The starting design is a 120-residue nanobody with no reliably predicted way of sitting on its target, a PepSY domain-containing protein from Neisseria. All structures and effects on binding described here are computed, not measured.

Target: MKKLFAAATAALTLFAFTAPASAAQYITSKQAVAAAKAKVKGRVTDVDFDRDSRRPHYDVDIVSRGKKHELKVDARTGKVYSNRIDYDD

Starting nanobody: QVQLVESGGGVVQPGRSLRLSCAASGFALEYGIMGWYRQAPGKQRELVASINLSEGTINYADSVKGRFTISRDNSKNTMYLQMNSLKPEDTAVYYCAKLRIRGGRPEIYWGQGTQVTVSS

Here is the predicted structure of the unmutated complex.
Amino acid sequence: MKKLFAAATAALTLFAFTAPASAAQYITSKQAVAAAKAKVKGRVTDVDFDRDSRRPHYDVDIVSRGKKHELKVDARTGKVYSNRIDYDD
Amino acid sequence: QVQLVESGGGVVQPGRSLRLSCAASGFALEYGIMGWYRQAPGKQRELVASINLSEGTINYADSVKGRFTISRDNSKNTMYLQMNSLKPEDTAVYYCAKLRIRGGRPEIYWGQGTQVTVSS
């Protein structure tokens, strides 16, 4: 029934109308920090959101045992996909 | 992206006070290093005050110690500079800044600046 599907589609569109100037749902910085701390135990020293990169992400810095870990956390999924260490040894 | 918007500047008489605000977005105000810089006409931009947001460590330029206070309100994602006992030599454009160090390379994000003029 096309009329019934159109009504259901319109209802879904109305929900979209109330919510999204942005179709993207990003995790919060708090969630990004939690994901980063699960990977590296230490003291968080910086959290920045890089919305405009090709892969929107949080940059989370954690100091662990005198080394700074620079983690990237995917802003959409919360996956930690990079862990660079500034100080080798 | 990091965005910083300063406000609260103006023209005041010597001895008076002003409070500058820096509204931040694109990062969590619980972490990182932020500061206030100023640039007087014909001079280089200089550090006025800095704060390590995660550790709470605060530094002031000698010229403002005891008169200026840096603070923050994390619920408003806003950093402040309370400027007391203002002097004509405090006249400058004041900038909010965020320091980010990645791969050992420092990057500084600047606001647009707010003018403070101290004159009779």

Residues are numbered sequentially along each chain, not by an antibody scheme. Each design edits the best nanobody so far, called the incumbent, whose binding loops are CDR1, CDR2 and CDR3.

## Design 1: position 32

Serine goes in place of Gly32 in CDR1, whose contacts are unknown without a dependable pose. Does this compromise binding?

Prediction: It doesn't; it strengthens it, and this design becomes the incumbent. Ser32 only grazes target Thr45 and Asp46, so the benefit may come from steadying the loop, serine being less flexible than glycine.

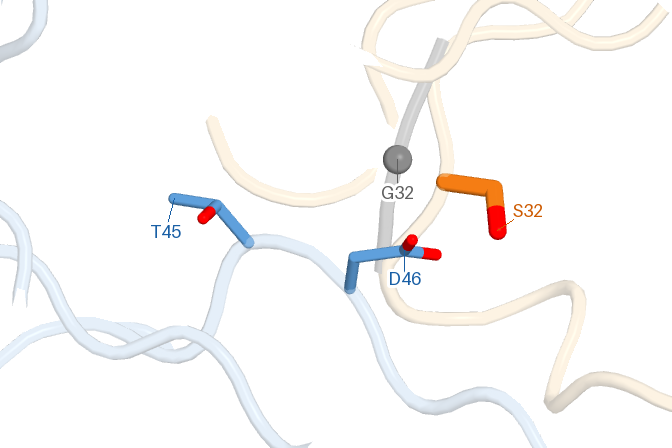
Serine (orange) in place of Gly32 (gray) near target Thr45 and Asp46 (blue), with the old binder laid onto the new pose. Throughout, dashed lines are the polar contacts of just the one model drawn; some don't hold up in repeat predictions, and the text doesn't count them.

## Design 2: positions 54 and 103

In CDR2, Ser54 rests against target Arg43 and hydrogen-bonds to the backbone of target Val44. In CDR3, the Gly103 backbone bonds to target Asp86. Good or bad for binding: valine in place of each?

Prediction: Very bad, and the incumbent stays. No reliable pose remains. Valine lacks serine's hydroxyl and glycine's flexibility, and either loss could be responsible.

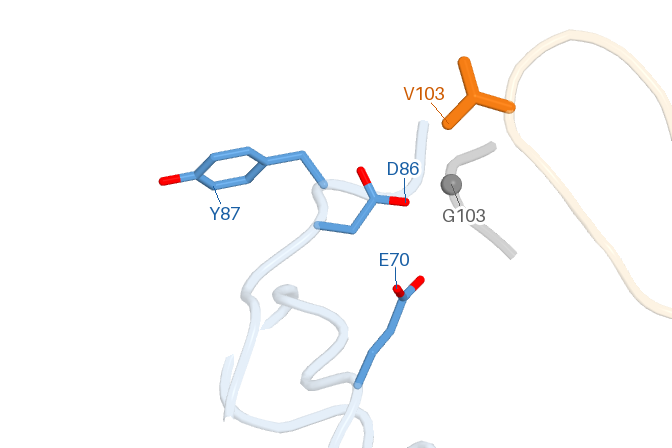
Valine in place of Gly103, laid onto the earlier pose near target Glu70, Asp86 and Tyr87.

## Design 3: position 30

The binder's Glu30 forms a salt bridge with the target's Lys30. If threonine in place of Glu30 were the only difference, would binding remain the same?

Prediction: No, it would decrease, so Glu30 stays. Thr30 finds no lasting contact and the pose shifts. Binder Arg100 gains a salt bridge to target Asp61, apparently too little to make up for the lost charge pair.

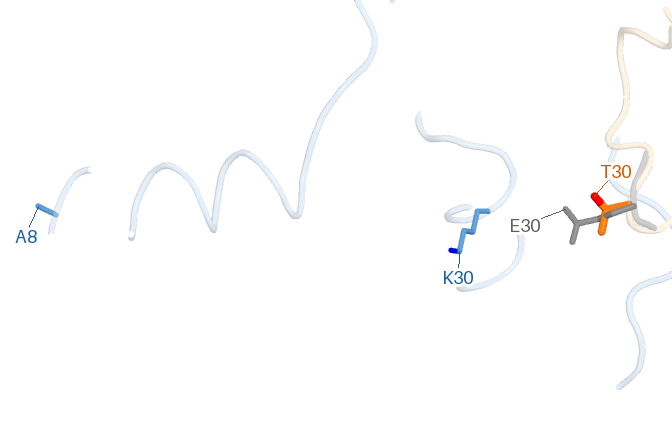
Threonine in place of Glu30, with target Ala8 and Lys30.

## Design 4: position 28

Ala28 in CDR1 lies against Val47 on a target strand, and their backbones share a hydrogen bond. Would serine in its place help or hurt the interaction?

Prediction: Hurt, and the edit is dropped. The pose becomes uncertain. A polar hydroxyl probably suits the hydrophobic Val47 less well than alanine's methyl group does.

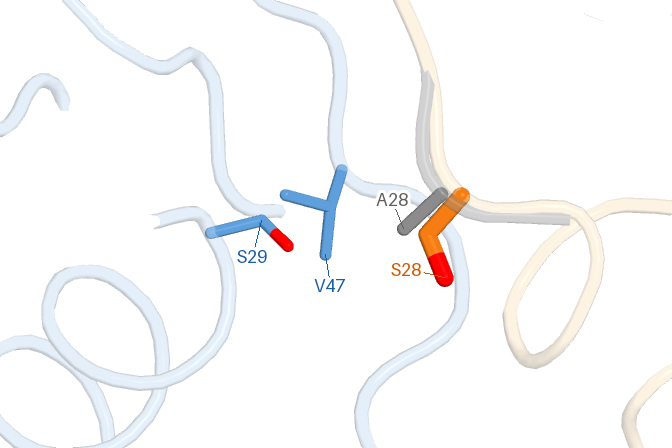
Serine in place of Ala28, laid onto the earlier pose near target Ser29 and Val47.

## Design 5: positions 28 and 101

Valine goes in place of Ala28, the partner of target Val47, and arginine in place of Ile101, whose backbone bonds to target Lys68. If built, would this variant beat the incumbent at binding?

Prediction: Most likely, yes, and both edits carry forward. Both positions keep their contacts, though binder Gly104 loses a backbone bond to target Asp86. Valine may fit Val47 more snugly, and arginine may suit the acidic surroundings, but their contributions cannot be separated.

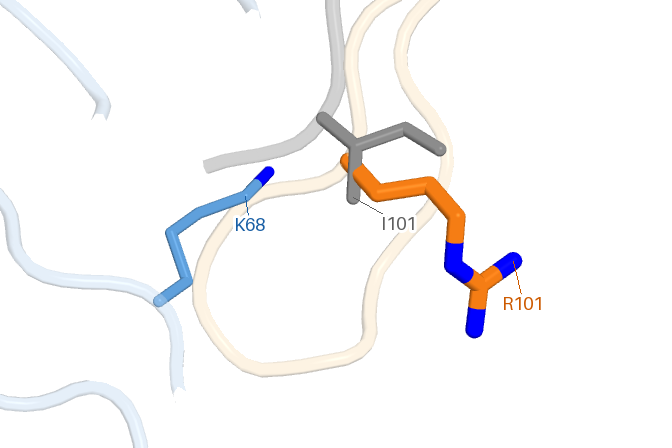
Arginine in place of Ile101, with target Lys68.

## Design 6: positions 101 and 103

Binder Arg101 and Gly103 bond through their backbones to target Lys68 and Asp86, respectively. In what direction, if any, would serine in place of Arg101 and glutamate in place of Gly103 move binding?

Prediction: It stays roughly put, and so does the incumbent. Both bonds survive, and binder Gly104 regains its bond to Asp86. Glu103 leans on target Arg84 but brings negative charge near target Glu70, so gains and costs may cancel.

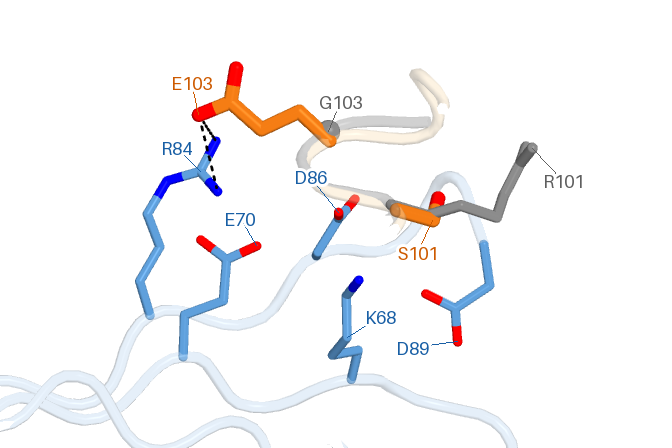
Serine in place of Arg101 and glutamate in place of Gly103, with target Lys68, Glu70, Arg84 and Asp86.

## Design 7: position 55

Glu55 in CDR2 lies against target Arg43 and forms a salt bridge with it. Does the shorter aspartate in its place compromise binding?

Prediction: No, it strengthens it, giving a new incumbent. Asp55 hardly reaches Arg43, but contacts change elsewhere. Binder Arg102 settles against target Asp59 while losing its salt bridge to target Glu70, and the backbones of binder Gly103 and Gly104 gain bonds to target Glu70 and Asp86. Binder Tyr31 leaves target Val33. The benefit may lie in this rearrangement.

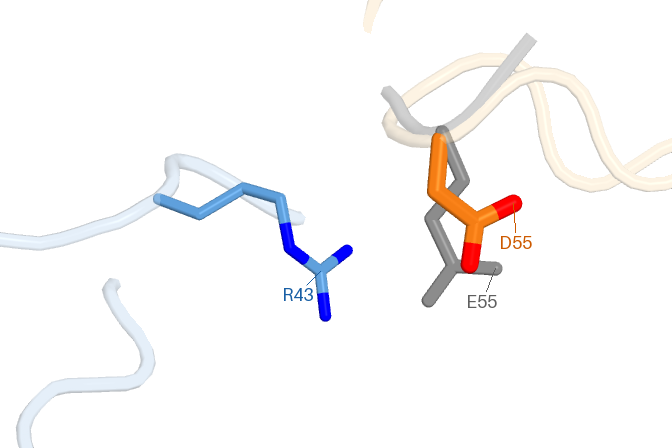
Aspartate in place of Glu55, with target Arg43.

## Design 8: positions 54 and 101

Binder Ser54 now bonds to target Arg43 and touches target Thr45. Binder Arg101, besides its bond to target Lys68, lies along target Asp88 and Asp89, salt-bridging the former. Good or bad for binding: isoleucine in place of each?

Prediction: Very bad, and neither edit is kept. The model finds no dependable pose. Isoleucine can supply neither the side-chain hydrogen bond nor the salt bridge, and either absence could matter.

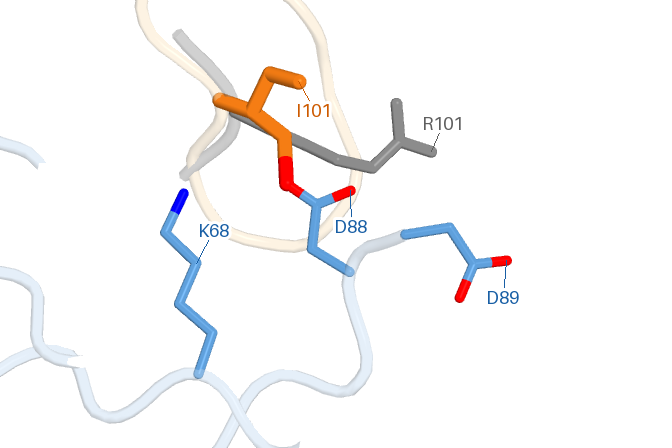
Isoleucine in place of Arg101, with target Lys68, Asp88 and Asp89.

## Design 9: positions 31 and 101

Lysine goes in place of Tyr31, which covers target Val44, Thr45 and Val47. Histidine goes in place of Arg101, which meets target Lys68, Asp88 and Asp89. With only these differences, would binding remain the same?

Prediction: No, it would fall sharply, and the incumbent holds. The binder's placement becomes unclear. Lysine is probably a poor cover for a largely hydrophobic patch, though the mostly neutral histidine may share the blame.

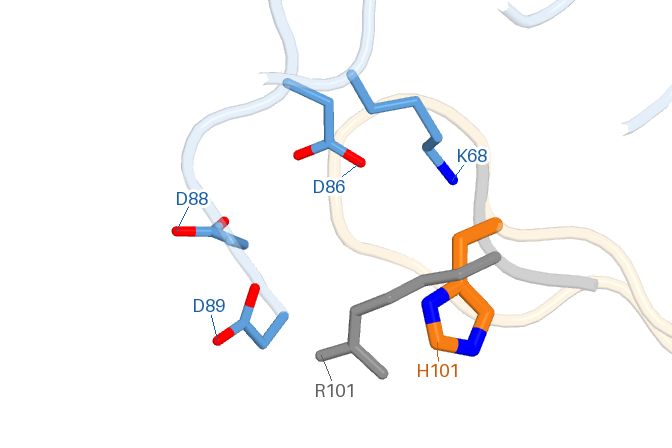
Histidine in place of Arg101, with target Lys68, Asp86, Asp88 and Asp89.

## Design 10: positions 31 and 102

Binder Tyr31 covers that same patch. Binder Arg102 rests on target Asp59 and Glu70 and salt-bridges target Asp59 and Asp61, with the target's positive Lys72 nearby. Would glutamine in place of Tyr31 and lysine in place of Arg102 help or hurt?

Prediction: Hurt, badly, so both are discarded. No convincing pose emerges. Glutamine gives up the aromatic ring, while lysine keeps the charge but may not span two carboxylates as arginine can.

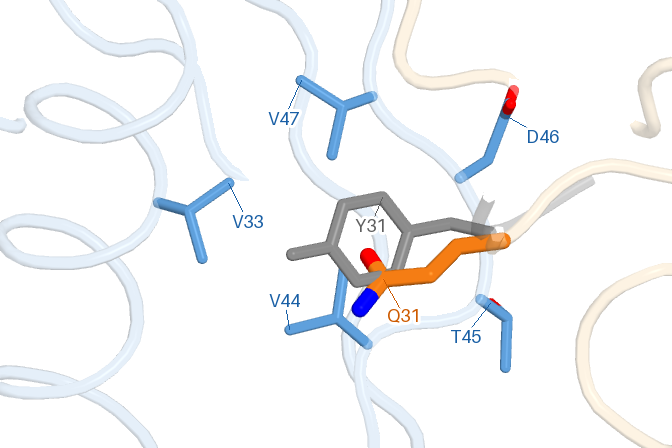
Glutamine in place of Tyr31, with target Val33, Val44, Thr45, Asp46 and Val47.

## Design 11: position 103

The backbone of binder Gly103 bonds to target Glu70. Assuming a variant with serine in its place were built, would it outbind the incumbent?

Prediction: Probably not; they'd be about even, so the edit is not adopted. Ser103 adds a side-chain bond to Glu70 and a backbone bond to target Asp86. Binder Arg101, however, stops resting against target Asp88, perhaps offsetting the gain.

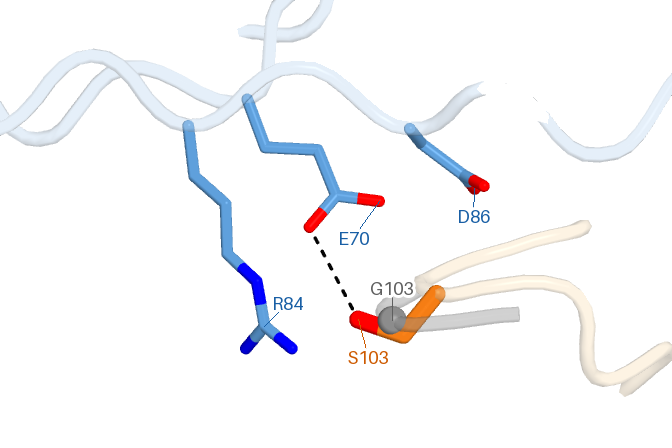
Serine in place of Gly103, with target Glu70, Arg84 and Asp86.

## Design 12: positions 26 and 103

Gly26 in CDR1 pairs backbone to backbone with target Phe49, and binder Gly103 bonds to target Glu70. Which way, if any, would methionine in place of Gly26 and serine in place of Gly103 move binding?

Prediction: Upward, and both edits join the incumbent. Met26 keeps the backbone pairing and reaches target Arg51. Ser103 bonds to target Glu70, Arg84 and Asp86, while binder Arg101 again eases off target Asp88. Since Ser103 alone makes little difference, methionine's added surface probably supplies the gain, possibly with the serine's help.

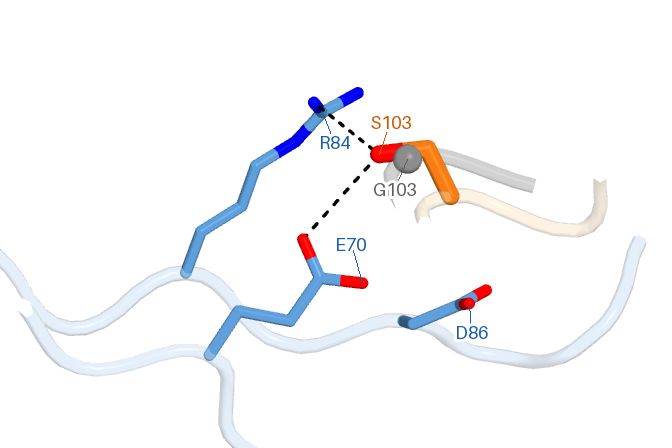
Serine in place of Gly103, with target Glu70, Arg84 and Asp86.

## Design 13: position 31

Binder Tyr31 still lies across target Val44, Thr45 and Val47. Does glycine in its place compromise binding?

Prediction: Yes, severely, and Tyr31 stays. The pose can no longer be trusted. This single edit shows that the tyrosine matters in itself. Together with the lysine and glutamine variants, it suggests that the patch needs a broad ring over it.

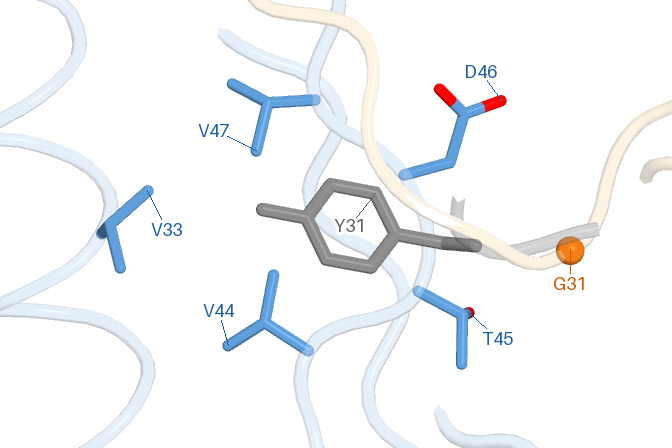
Glycine in place of Tyr31, with target Val33, Val44, Thr45, Asp46 and Val47.

## Design 14: positions 26 and 32

Binder Met26 pairs with target Phe49 and touches target Arg51, while binder Ser32 brushes target Thr45 and Asp46. Good or bad for binding: the original glycine in place of each?

Prediction: Very bad, leaving the incumbent unchanged. There is no reliable pose. Design 11 holds its pose and differs from this one only in having Ser32, which points to that serine as an important support, perhaps for the shape of CDR1.

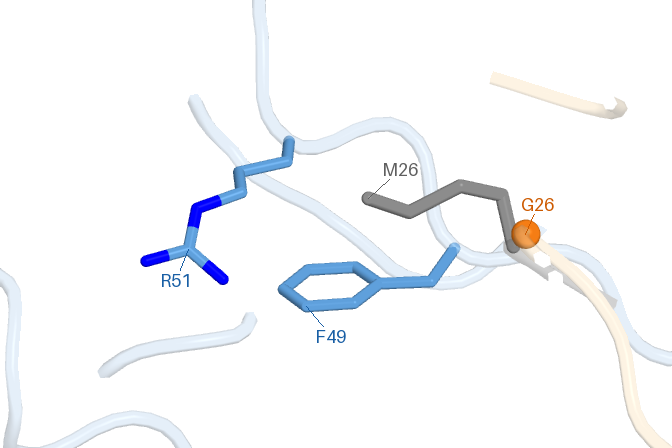
Glycine in place of Met26, with target Phe49 and Arg51.

## Design 15: position 28

Binder Val28 sits against target Val47 and bonds to its backbone. If isoleucine in place of Val28 were the only change, would binding remain the same?

Prediction: No, it would decrease, so valine remains. Ile28 keeps both contacts and also touches target Ser29, so the contacts alone do not explain the loss. The site may simply be tight for the larger side chain.

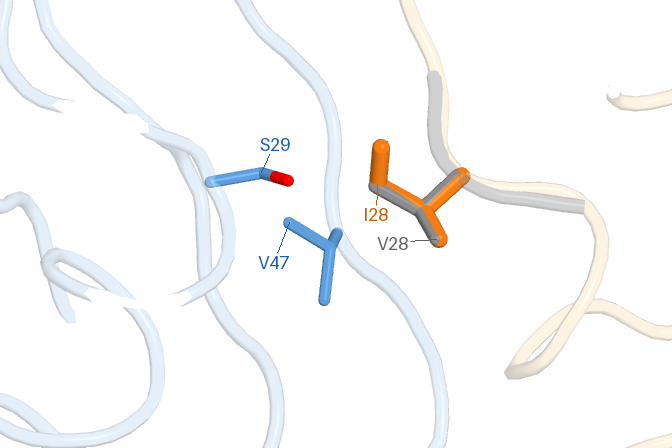
Isoleucine in place of Val28, with target Ser29 and Val47.

## Design 16: positions 102 and 103

Binder Arg102 salt-bridges target Asp59 and Asp61 and rests on target Glu70. Binder Ser103 bonds to target Glu70, Arg84 and Asp86. Would asparagine in place of Arg102 and aspartate in place of Ser103 help or hurt?

Prediction: Hurt, greatly, and neither carries forward. Asn102 only skims target Lys68, Glu70 and Asp86. Asp103 keeps a backbone bond to Asp86 but sets a like charge beside it. Binder Arg100 switches its salt bridge from target Asp48 to Asp61 and nears the positive Lys68. A less positive CDR3 probably suits this acidic face poorly.

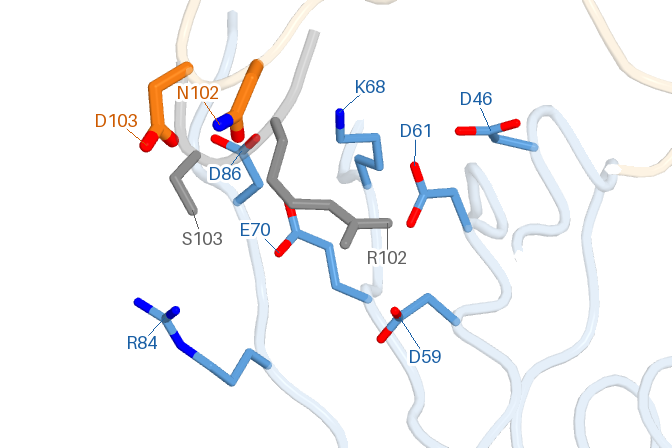
Asparagine in place of Arg102 and aspartate in place of Ser103, with target residues including Asp59, Asp61, Glu70 and Asp86.

## Design 17: position 53

Leu53 in CDR2 makes no consistent contact with the target. Would a variant built with phenylalanine in its place beat the incumbent at binding?

Prediction: Most likely, yes, and it becomes the incumbent. Phe53 makes no consistent contact either, but its neighbour Ser54 regains a hydrogen bond to the backbone of target Val44. The ring may act indirectly by positioning the loop.

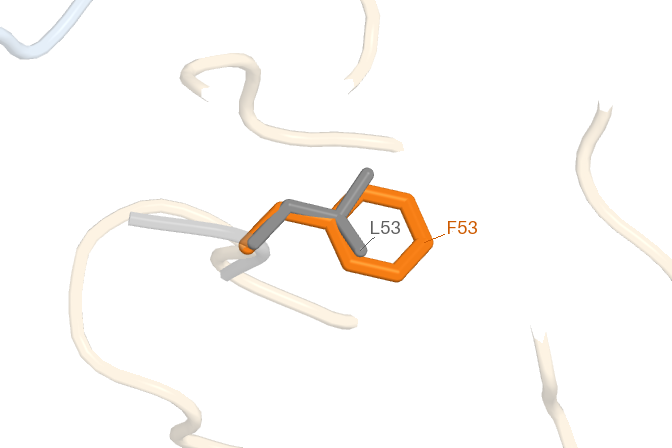
Phenylalanine in place of Leu53, with no target residue close enough to draw.

## Design 18: positions 26 and 32

Binder Met26 now both pairs with and rests on target Phe49, and binder Ser32 still grazes target Thr45 and Asp46. With Phe53 present in the binder, in what direction, if any, would glycine in place of Met26 and Ser32 move binding?

Prediction: Steeply downward, so the incumbent stands. Gly26 keeps the backbone bond, Gly32 gains one to Thr45, and binder Tyr31 reaches Asp46. However, binder Ser54 loses its bond to target Val44, and binder Arg100 no longer presses against Asp46. Lost contacts and a looser CDR1 plausibly outweigh the additions.

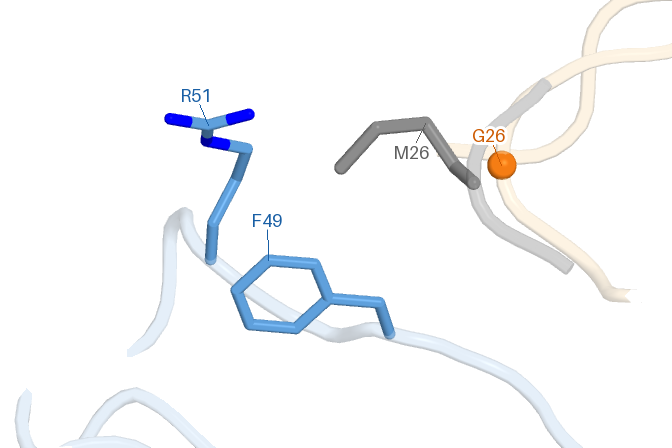
Glycine in place of Met26, with target Phe49 and Arg51.

## What this target wants

The best overall is design 17, predicted to bind far better than the start. It carries Met26, Val28, Ser32, Phe53, Asp55, Arg101 and Ser103.

Final nanobody: QVQLVESGGGVVQPGRSLRLSCAASMFVLEYSIMGWYRQAPGKQRELVASINFSDGTINYADSVKGRFTISRDNSKNTMYLQMNSLKPEDTAVYYCAKLRRRSGRPEIYWGQGTQVTVSS

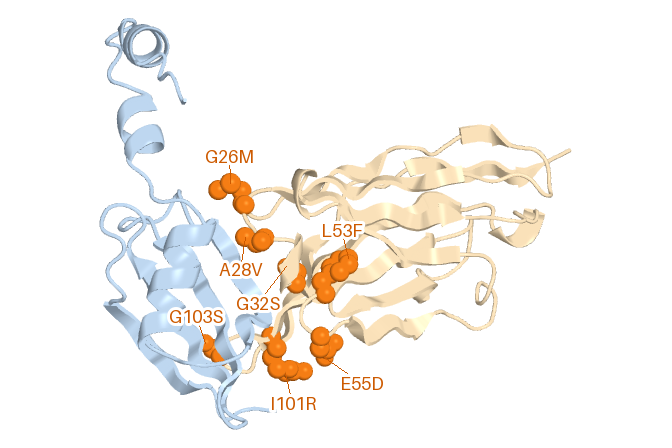
The final complex, with the target pale blue, the binder pale orange and side chains that differ from the start as orange spheres.

The predictions favor a CDR1 that pairs with a target strand, binder positions 26 and 28 bonding to the backbones of target Phe49 and Val47. They prefer methionine at 26, a modest hydrophobic side chain at 28, glutamate at 30, tyrosine at 31 over the target's valines, and serine at 32. In CDR2, they favor Phe53 and Asp55, which have little direct contact, around a small hydrogen-bonding Ser54.

On the target's acidic face, they favor a positive CDR3. Binder Lys98 and Arg100 meet target Asp46 and Asp48, though neither is tested by an edit, and binder Arg102 meets target Asp59 and Asp61. Binder Arg101, Ser103 and Gly104 add hydrogen bonds, largely through their backbones, to target Lys68, Glu70, Arg84 and Asp86.

The predictions argue against serine or isoleucine at binder position 28, removing the ring at 31, and restoring the glycines at 26 and 32. From paired edits only, they also discourage branched hydrophobic residues at 54 and giving up arginine at 102.